The target is a CH-like domain-containing protein from Apatococcus fuscideae.

Target sequence: MVQATESAGDIFGYSPPEVASLPNRDTLKWVQGLDLPVALRNPRRDVSNGLLVAGIFFRYFPEDVILTAFPNGTSAKCKQENWRLLKRISAKREIFFEDEIIKKIMQGEPGAATALLEGLHQQLGSRRQRH

Starting nanobody, numbered sequentially along the chain: QVQLQESGGGLVQSGGSLRLSCAASRNISSLNFMGWYRQAPGNQRELVASIFKNWPPFYVDSVKGRFTISRDIAENTVYLQMNSLNPEDTAVYYCKGRDDNRDNEVSYWGKGTQVTVSS

A model of the two together, with the target as the first chain:
Amino acid sequence: MVQATESAGDIFGYSPPEVASLPNRDTLKWVQGLDLPVALRNPRRDVSNGLLVAGIFFRYFPEDVILTAFPNGTSAKCKQENWRLLKRISAKREIFFEDEIIKKIMQGEPGAATALLEGLHQQLGSRRQRH
Amino acid sequence: QVQLQESGGGLVQSGGSLRLSCAASRNISSLNFMGWYRQAPGNQRELVASIFKNWPPFYVDSVKGRFTISRDIAENTVYLQMNSLNPEDTAVYYCKGRDDNRDNEVSYWGKGTQVTVSS
Repeated sequence: MVQATESAGDIFGYSPPEVASLPNRDTLKWVQGLDLPVALRNPRRDVSNGLLVAGIFFRYFPEDVILTAFPNGTSAKCKQENWRLLKRISAKREIFFEDEIIKKIMQGEPGAATALLEGLHQQLGSRRQRH
Repeated sequence: QVQLQESGGGLVQSGGSLRLSCAASRNISSLNFMGWYRQAPGNQRELVASIFKNWPPFYVDSVKGRFTISRDIAENTVYLQMNSLNPEDTAVYYCKGRDDNRDNEVSYWGKGTQVTVSS
């Protein structure tokens, strides 16, 4: 397994993201190759409201995803509604992940977003993308 | 082509156990996804449990802690151990396999096996 090893240099008063919080190299390349409208720079922050995952699902199942239905908000209500829609799409397309990991992602728990992205890569990487 | 055949269903009392088997006609290690679905009368077919590659099994909430999915690569068989059964588990249980070839994704279904849980 290739592990992503990217960190910002220490600046006094800043703590860079931990290396273990980034997805492995192959998963990072996979996400970058999807050419998503939202850049993946900090998985904890960038995955939290579900919009990035909606972009991933749009690349694989565009008929199931209306991107404008996924507001880029940070409220608990916004996150909950986005993830509710994503769970419905994921069930239809047989992409499975635990409700507990979703709760952790919305709460910003370290490592949860990365684990989800690696799981999505495993479940989607061999499936057909729309171009 | 892969043929899937379920067995092990039957009638069982509430609180009882059953073990379902799904025998595959060829090497199941070539299938990325293997899963058990069930369908009760008047309902849509729903996922129960699945295995994807070497990842930990996935279970729907209604069966967590009671059901265990496993596979035996040498025997080309997937199992569903069902414990603490209750009448709401009554359904036809189906085995599914999916081959995720980028251009040729194919799903295979078994014929189903009836599970009936009496009160």

All structures and binding outcomes here are computed predictions, and none has been measured.

## Positions 50 and 100

What do S50->G in CDR2 and D100->Y in CDR3 do to the starting nanobody, our first template? Predicted binding is far weaker, so the template stays. Binder S50 grazes target F96, and binder D100 rests against target S126 and R127, but the mutant cannot be placed reliably. Removing an acid beside an arginine may be costly, though neither mutation is tested alone.

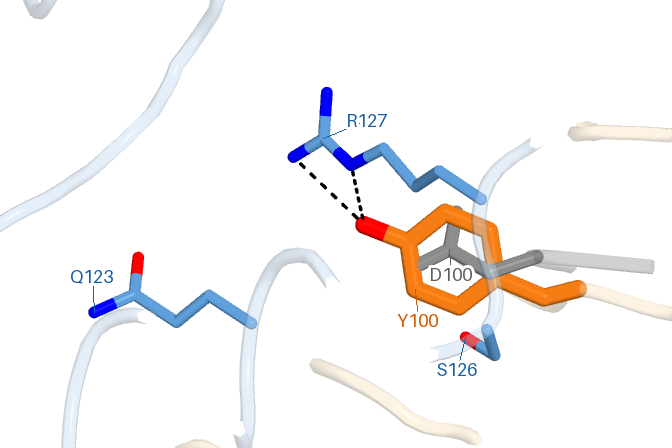
D100->Y near target Q123, S126 and R127, with the old side chain gray, the new one orange and target residues blue. In every panel, a dashed line is a polar contact in that particular model; a bond that most other predictions lack is treated as absent in the text.

## Positions 52 and 104

How do F52->N in CDR2 and N104->G in CDR3 fare? This mutant is far superior by the score and becomes the template. Binder F52 lies against target Q122 and Q123, whereas N52 only brushes target E94 and Q123. Binder N104 has no stable partner, and G104 just reaches target R128. Binder W55 also gains contact with target Q123. A small polar residue at 52 may let CDR2 settle against these polar neighbors, but the glycine could contribute too.

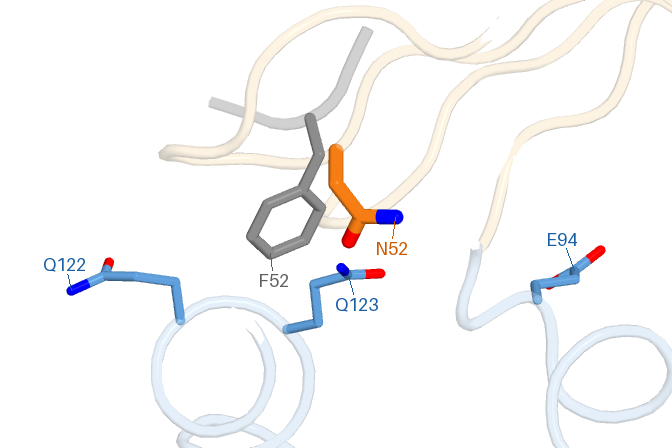
F52->N beside target E94, Q122 and Q123.

## Positions 32 and 98

What follows from N32->Y in CDR1 with R98->H in CDR3? The pair is computed to be highly unfavorable and is dropped. In the template, binder N32 hydrogen-bonds to target S126, and binder R98 forms a salt bridge with target E94 while sitting near the like-charged target R127. The mutant has no dependable pose. Histidine is shorter and mostly neutral, so it probably cannot maintain that bridge.

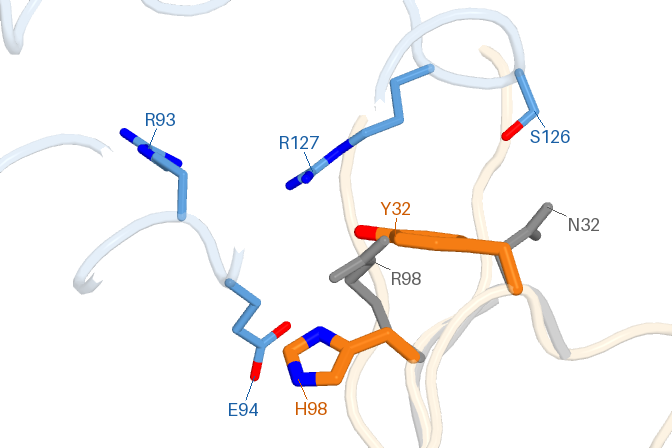
R98->H and N32->Y laid onto the template's pose, with target R93, E94, S126 and R127.

## Positions 100 and 104

What if CDR3 takes D100->E along with the reversion G104->N? Predicted binding is stronger, and both mutations enter the template. Binder D100 hydrogen-bonds to target S126 and leans on R127, while E100, one carbon longer, forms a salt bridge with that arginine. Position 104 gives up its faint touch on target R128.

Elsewhere, binder N52 gains hydrogen bonds to target Q123 and the E94 backbone, binder S50 replaces F33 against target F96, and binder N32 loses its bond to target S126. Glutamate's reach is a plausible cause of the gain, although it is not isolated.

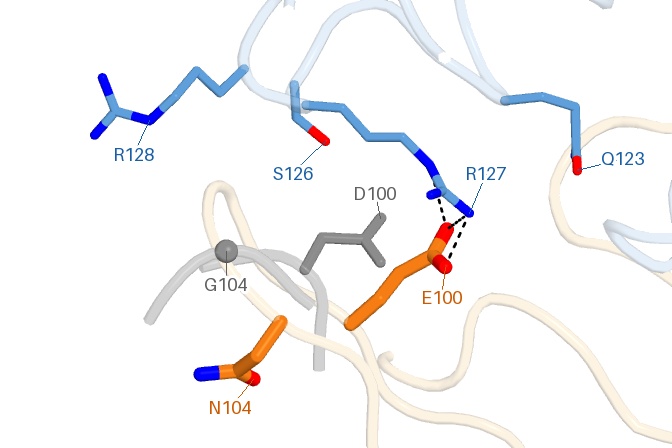
D100->E and G104->N with target Q123, S126, R127 and R128.

## Positions 103 and 105

How does CDR3 respond to D103->G and E105->L? The mutant is far inferior by the score and is set aside. Binder D103 and E105 form salt bridges with target R128 and R127, respectively, and no convincing complex emerges once both are replaced. Neither glycine nor leucine offers a charge, which likely leaves this basic target loop poorly matched.

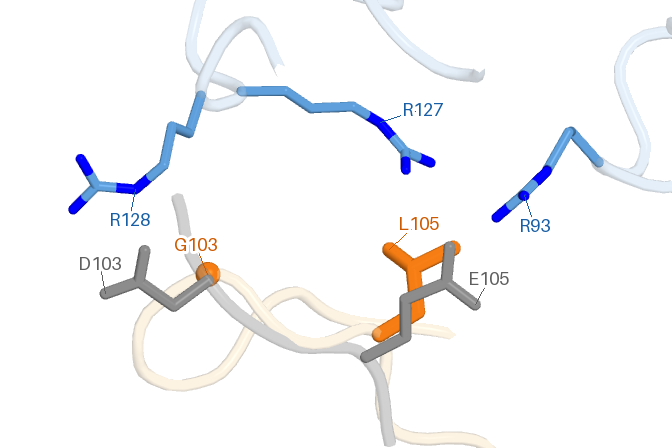
E105->L and D103->G overlaid on the template's pose, near target R93, R127 and R128.

## Positions 96 and 105

Where do K96->G and E105->Y, both in CDR3, lead? They are predicted to weaken binding greatly, and the template holds. Binder K96 lies against target E94 and pairs with its charge, while binder E105 pairs with target R127. The mutant's placement is uncertain, but losing charged partners for two separate target loops could account for the result.

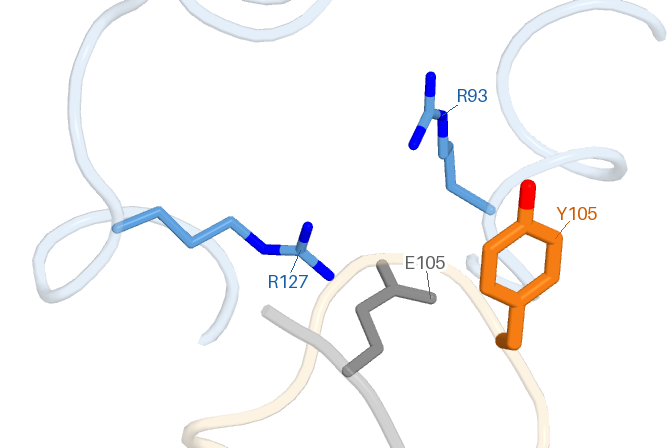
E105->Y laid onto the template's pose, beside target R93 and R127.

## Positions 55 and 58

What happens in CDR2 with W55->F and F58->N? Predicted binding is weaker, so neither is kept. Binder W55 nestles among target I95, F97, L116, G119, L120 and Q123 and hydrogen-bonds to the backbone of target F96. F55 keeps those neighbors but lacks the ring NH needed for the bond. Binder F58 covers target F96, F97 and E98, whereas N58 reaches only F96. Either the missing bond or the reduced packing could be responsible.

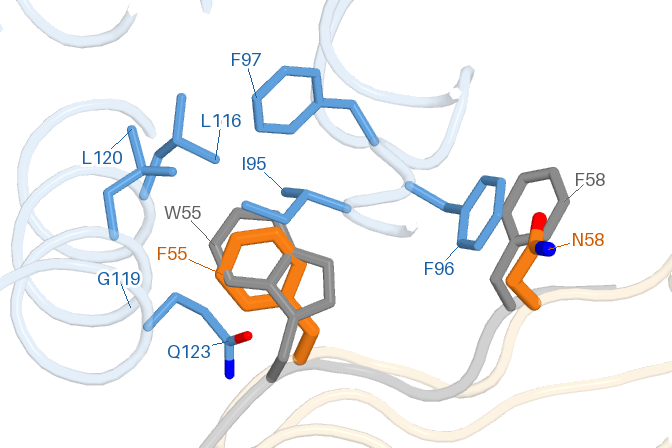
W55->F and F58->N among target I95, F96, F97, L116, G119, L120 and Q123.

## Positions 52 and 55

And if W55->F comes with N52->F? This combination is computed to be very unfavorable and is discarded. Binder N52 hydrogen-bonds to target Q123 and the E94 backbone, and binder W55 to the target F96 backbone. Phenylalanine side chains can make none of these bonds, and no reliable pose is found. The setback exceeds that of the previous W55->F mutant, hinting that position 52 matters.

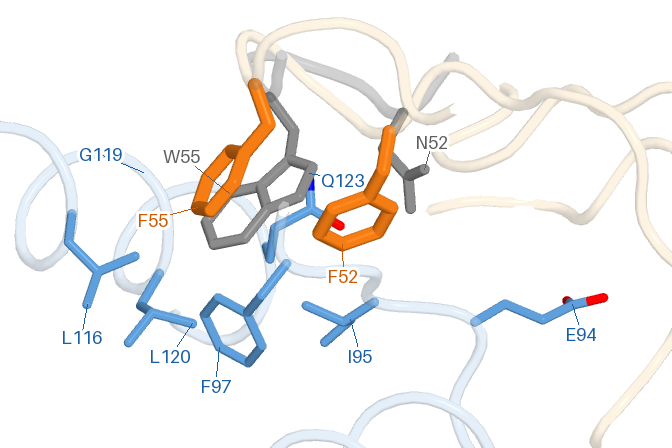
W55->F and N52->F overlaid on the template's pose, with target residues including E94, F97, L120 and Q123.

## Positions 55 and 96

What comes of W55->V in CDR2 plus K96->R in CDR3? Predicted binding is much weaker, and the template is unchanged. Binder R96 preserves lysine's packing and salt bridge with target E94. Binder V55, however, touches only target Q122 and Q123, giving up tryptophan's hydrophobic neighbors and backbone bond. Binder N52 and K53 each lose a hydrogen bond too. Valine seems too small for the pocket, making it the likelier cause.

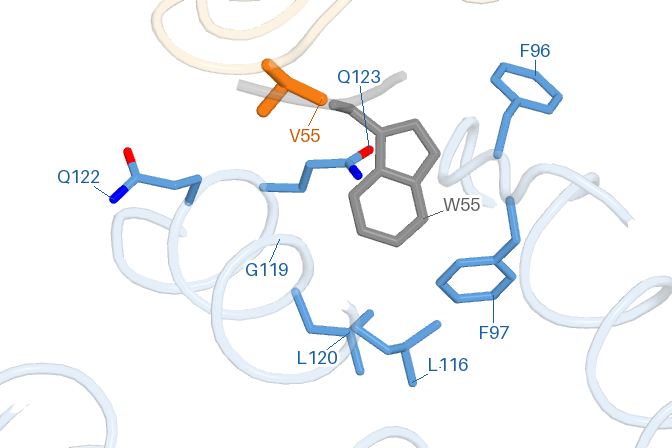
W55->V with target F96, F97, L116, G119, L120, Q122 and Q123.

## Positions 59 and 105

What is the effect of Y59->F in CDR2 and E105->D in CDR3? The mutant is about level by the score, and the template stays. Binder position 59 bonds to target E98 through its backbone, which phenylalanine does as well. Binder D105 loses glutamate's salt bridge with target R127 and only skims target R93, while binder R98 gains contacts with target K92 and R93. That particular bridge thus appears dispensable here, perhaps because the negative charge remains or the new contacts compensate.

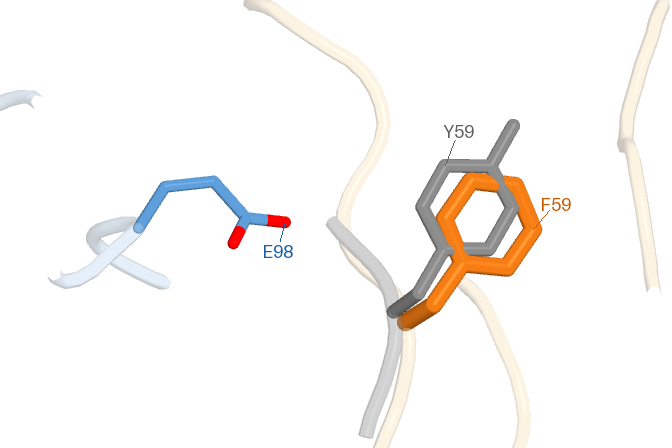
Y59->F beside target E98.

## Position 103

What does D103->N in CDR3 do alone? It is predicted to weaken binding and is not adopted. Binder D103 forms a salt bridge with target R128, whereas N103 finds no lasting partner. Because the two side chains are nearly the same size, this single mutation points to charge as the useful property.

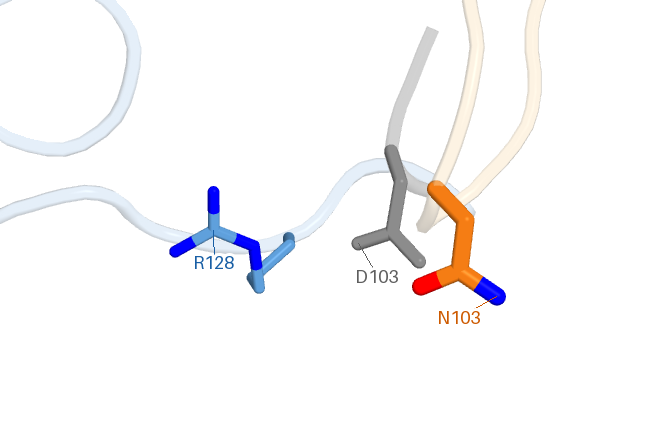
D103->N beside target R128.

## Positions 53 and 100

How do K53->E in CDR2 and E100->D in CDR3 compare with the template? They are far inferior by the score and are left behind. The backbone of binder K53 hydrogen-bonds to target Q123, but E53 makes no stable contact, and neighboring N52 loses both its hydrogen bonds. Binder D100 still meets target S126 and R127, without glutamate's salt bridge. A disturbed CDR2 and a shorter acid may both contribute.

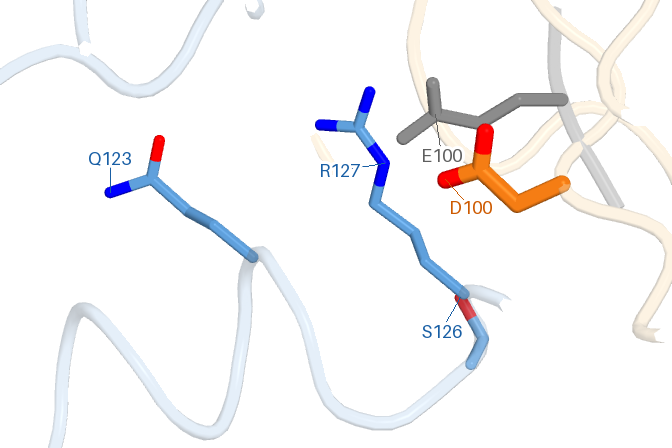
E100->D near target Q123, S126 and R127.

## Position 99

What about reversing a charge in the binder's CDR3 with D99->R? The mutation is computed to be favorable and joins the template. Neither side chain contacts the target steadily. Elsewhere, binder E105 gains a salt bridge with target R93, and binder P56 loses contact with target I101. The effect may be indirect, through the shape of CDR3, but the contacts do not establish how it arises.

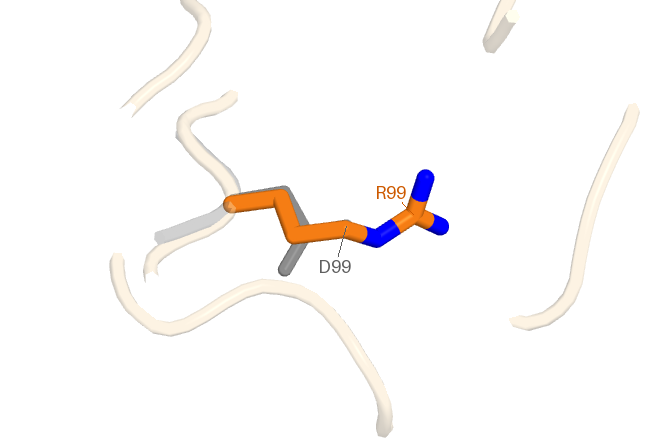
D99->R in the binder, with no target residue close enough to be drawn.

## Positions 50 and 102

How does the new template take S50->R in CDR2 and R102->Q in CDR3? Predicted binding is far weaker, and both are rejected. Binder S50 sits against target F96, while binder R102 lies along target R128, their backbones hydrogen-bonded. The mutant yields no trustworthy pose. Arginine may crowd the space serine occupies, though the change at 102 could matter as much.

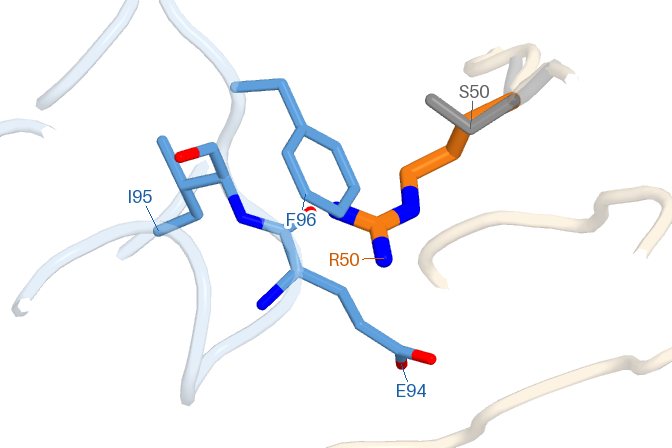
S50->R laid onto the template's pose, near target E94, I95 and F96.

## Positions 32 and 52

What results from N32->K in CDR1 with N52->F in CDR2? The pair is predicted to weaken binding sharply, so the template stands. Binder N32 has no steady contact by now, whereas N52 bonds to target Q123 and the E94 backbone. The mutant cannot be positioned with confidence. Losing those bonds is a reasonable explanation, though an added lysine might also be unwelcome near the target's basic loop.

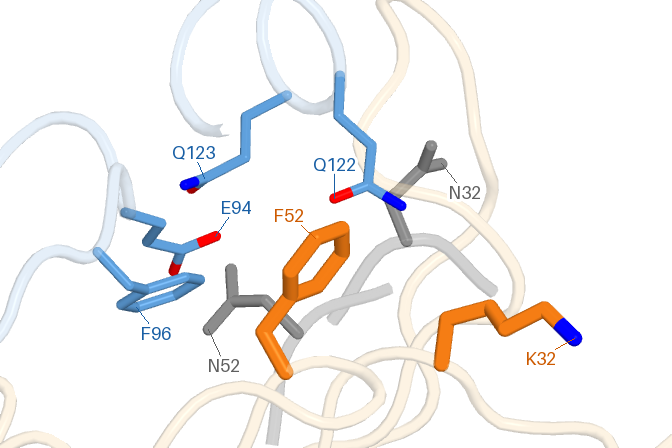
N52->F and N32->K with target E94, F96, Q122 and Q123.

## Position 102

What does R102->G in CDR3 do by itself? It is computed to be strongly unfavorable and is not retained. Despite their like charges, binder R102 packs along target R128 and shares a backbone hydrogen bond with it, while G102 hardly reaches it. Binder S50, N52 and K53 also lose contacts, and gains at binder N32, F33 and D103 do not make up the difference. Lost packing and a more flexible loop probably outweigh any relief from repulsion.

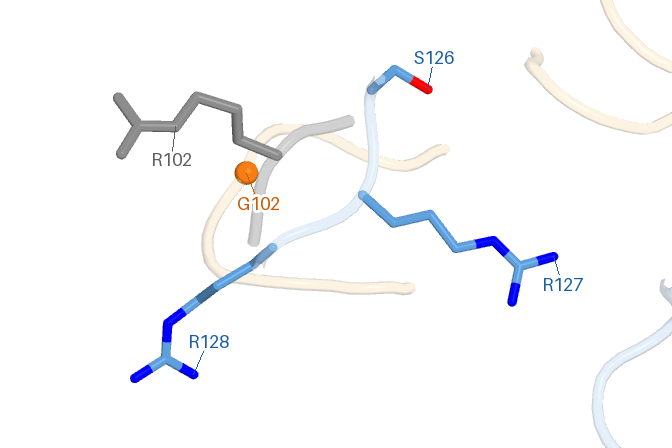
R102->G beside target S126, R127 and R128.

## Positions 52 and 105

How do N52->Y in CDR2 and E105->I in CDR3 turn out? The mutant is far inferior by the score, and the template remains. Binder N52 bonds to target E94 and Q123, and binder E105 bridges to target R93 and R127. No credible pose is obtained with the replacements. A bulky ring at 52 and an uncharged residue at 105 both echo earlier setbacks, but their shares cannot be separated.

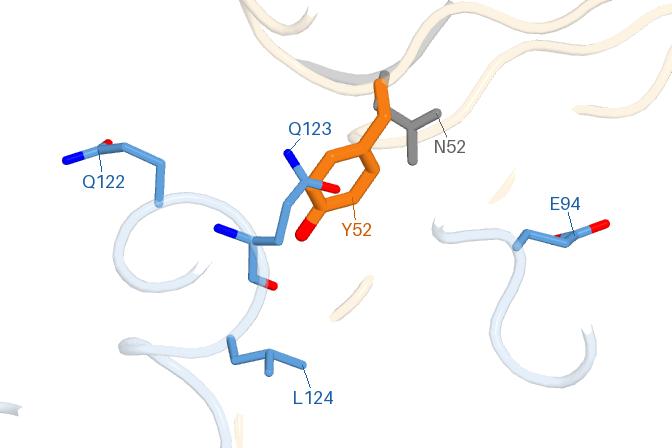
N52->Y overlaid on the template's pose, with target E94, Q122, Q123 and L124.

## What this target asks of a binder

The best design carries F52->N, D99->R and D100->E. Its predicted binding is far stronger than that of the start, and its interface is modelled with confidence.

Final sequence: QVQLQESGGGLVQSGGSLRLSCAASRNISSLNFMGWYRQAPGNQRELVASINKNWPPFYVDSVKGRFTISRDIAENTVYLQMNSLNPEDTAVYYCKGRRENRDNEVSYWGKGTQVTVSS

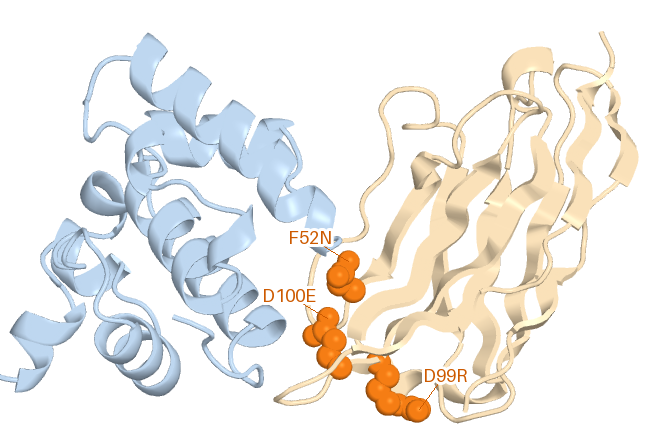
The final complex, with the target pale blue, the binder pale orange and the side chains that differ from the start as orange spheres.

In CDR2, the predictions favor tryptophan at 55, filling the pocket lined by target I95, F97, L116 and L120 while bonding to the target backbone. Binder F58, L47 and the small S50 surround target F96. Position 52 appears to suit a compact hydrogen-bonding residue such as asparagine.

Around this core, they favor complementary charges. Binder K96 and R98 meet target E94, and framework K64 meets target E98. Binder E100, D103 and E105 engage the target's R93, R127 and R128, with glutamate apparently preferred at 100 and either acid tolerated at 105. Arginine outperforms glycine at binder position 102 and, for unclear reasons, aspartate at 99.

The predictions argue most directly against neutralizing binder D103 or reducing R102 to glycine. On the less certain evidence of paired mutations, they also discourage aromatic rings at 52, a small side chain at 55, bulk at 50, and loss of charge at 96, 98, 100 or 105.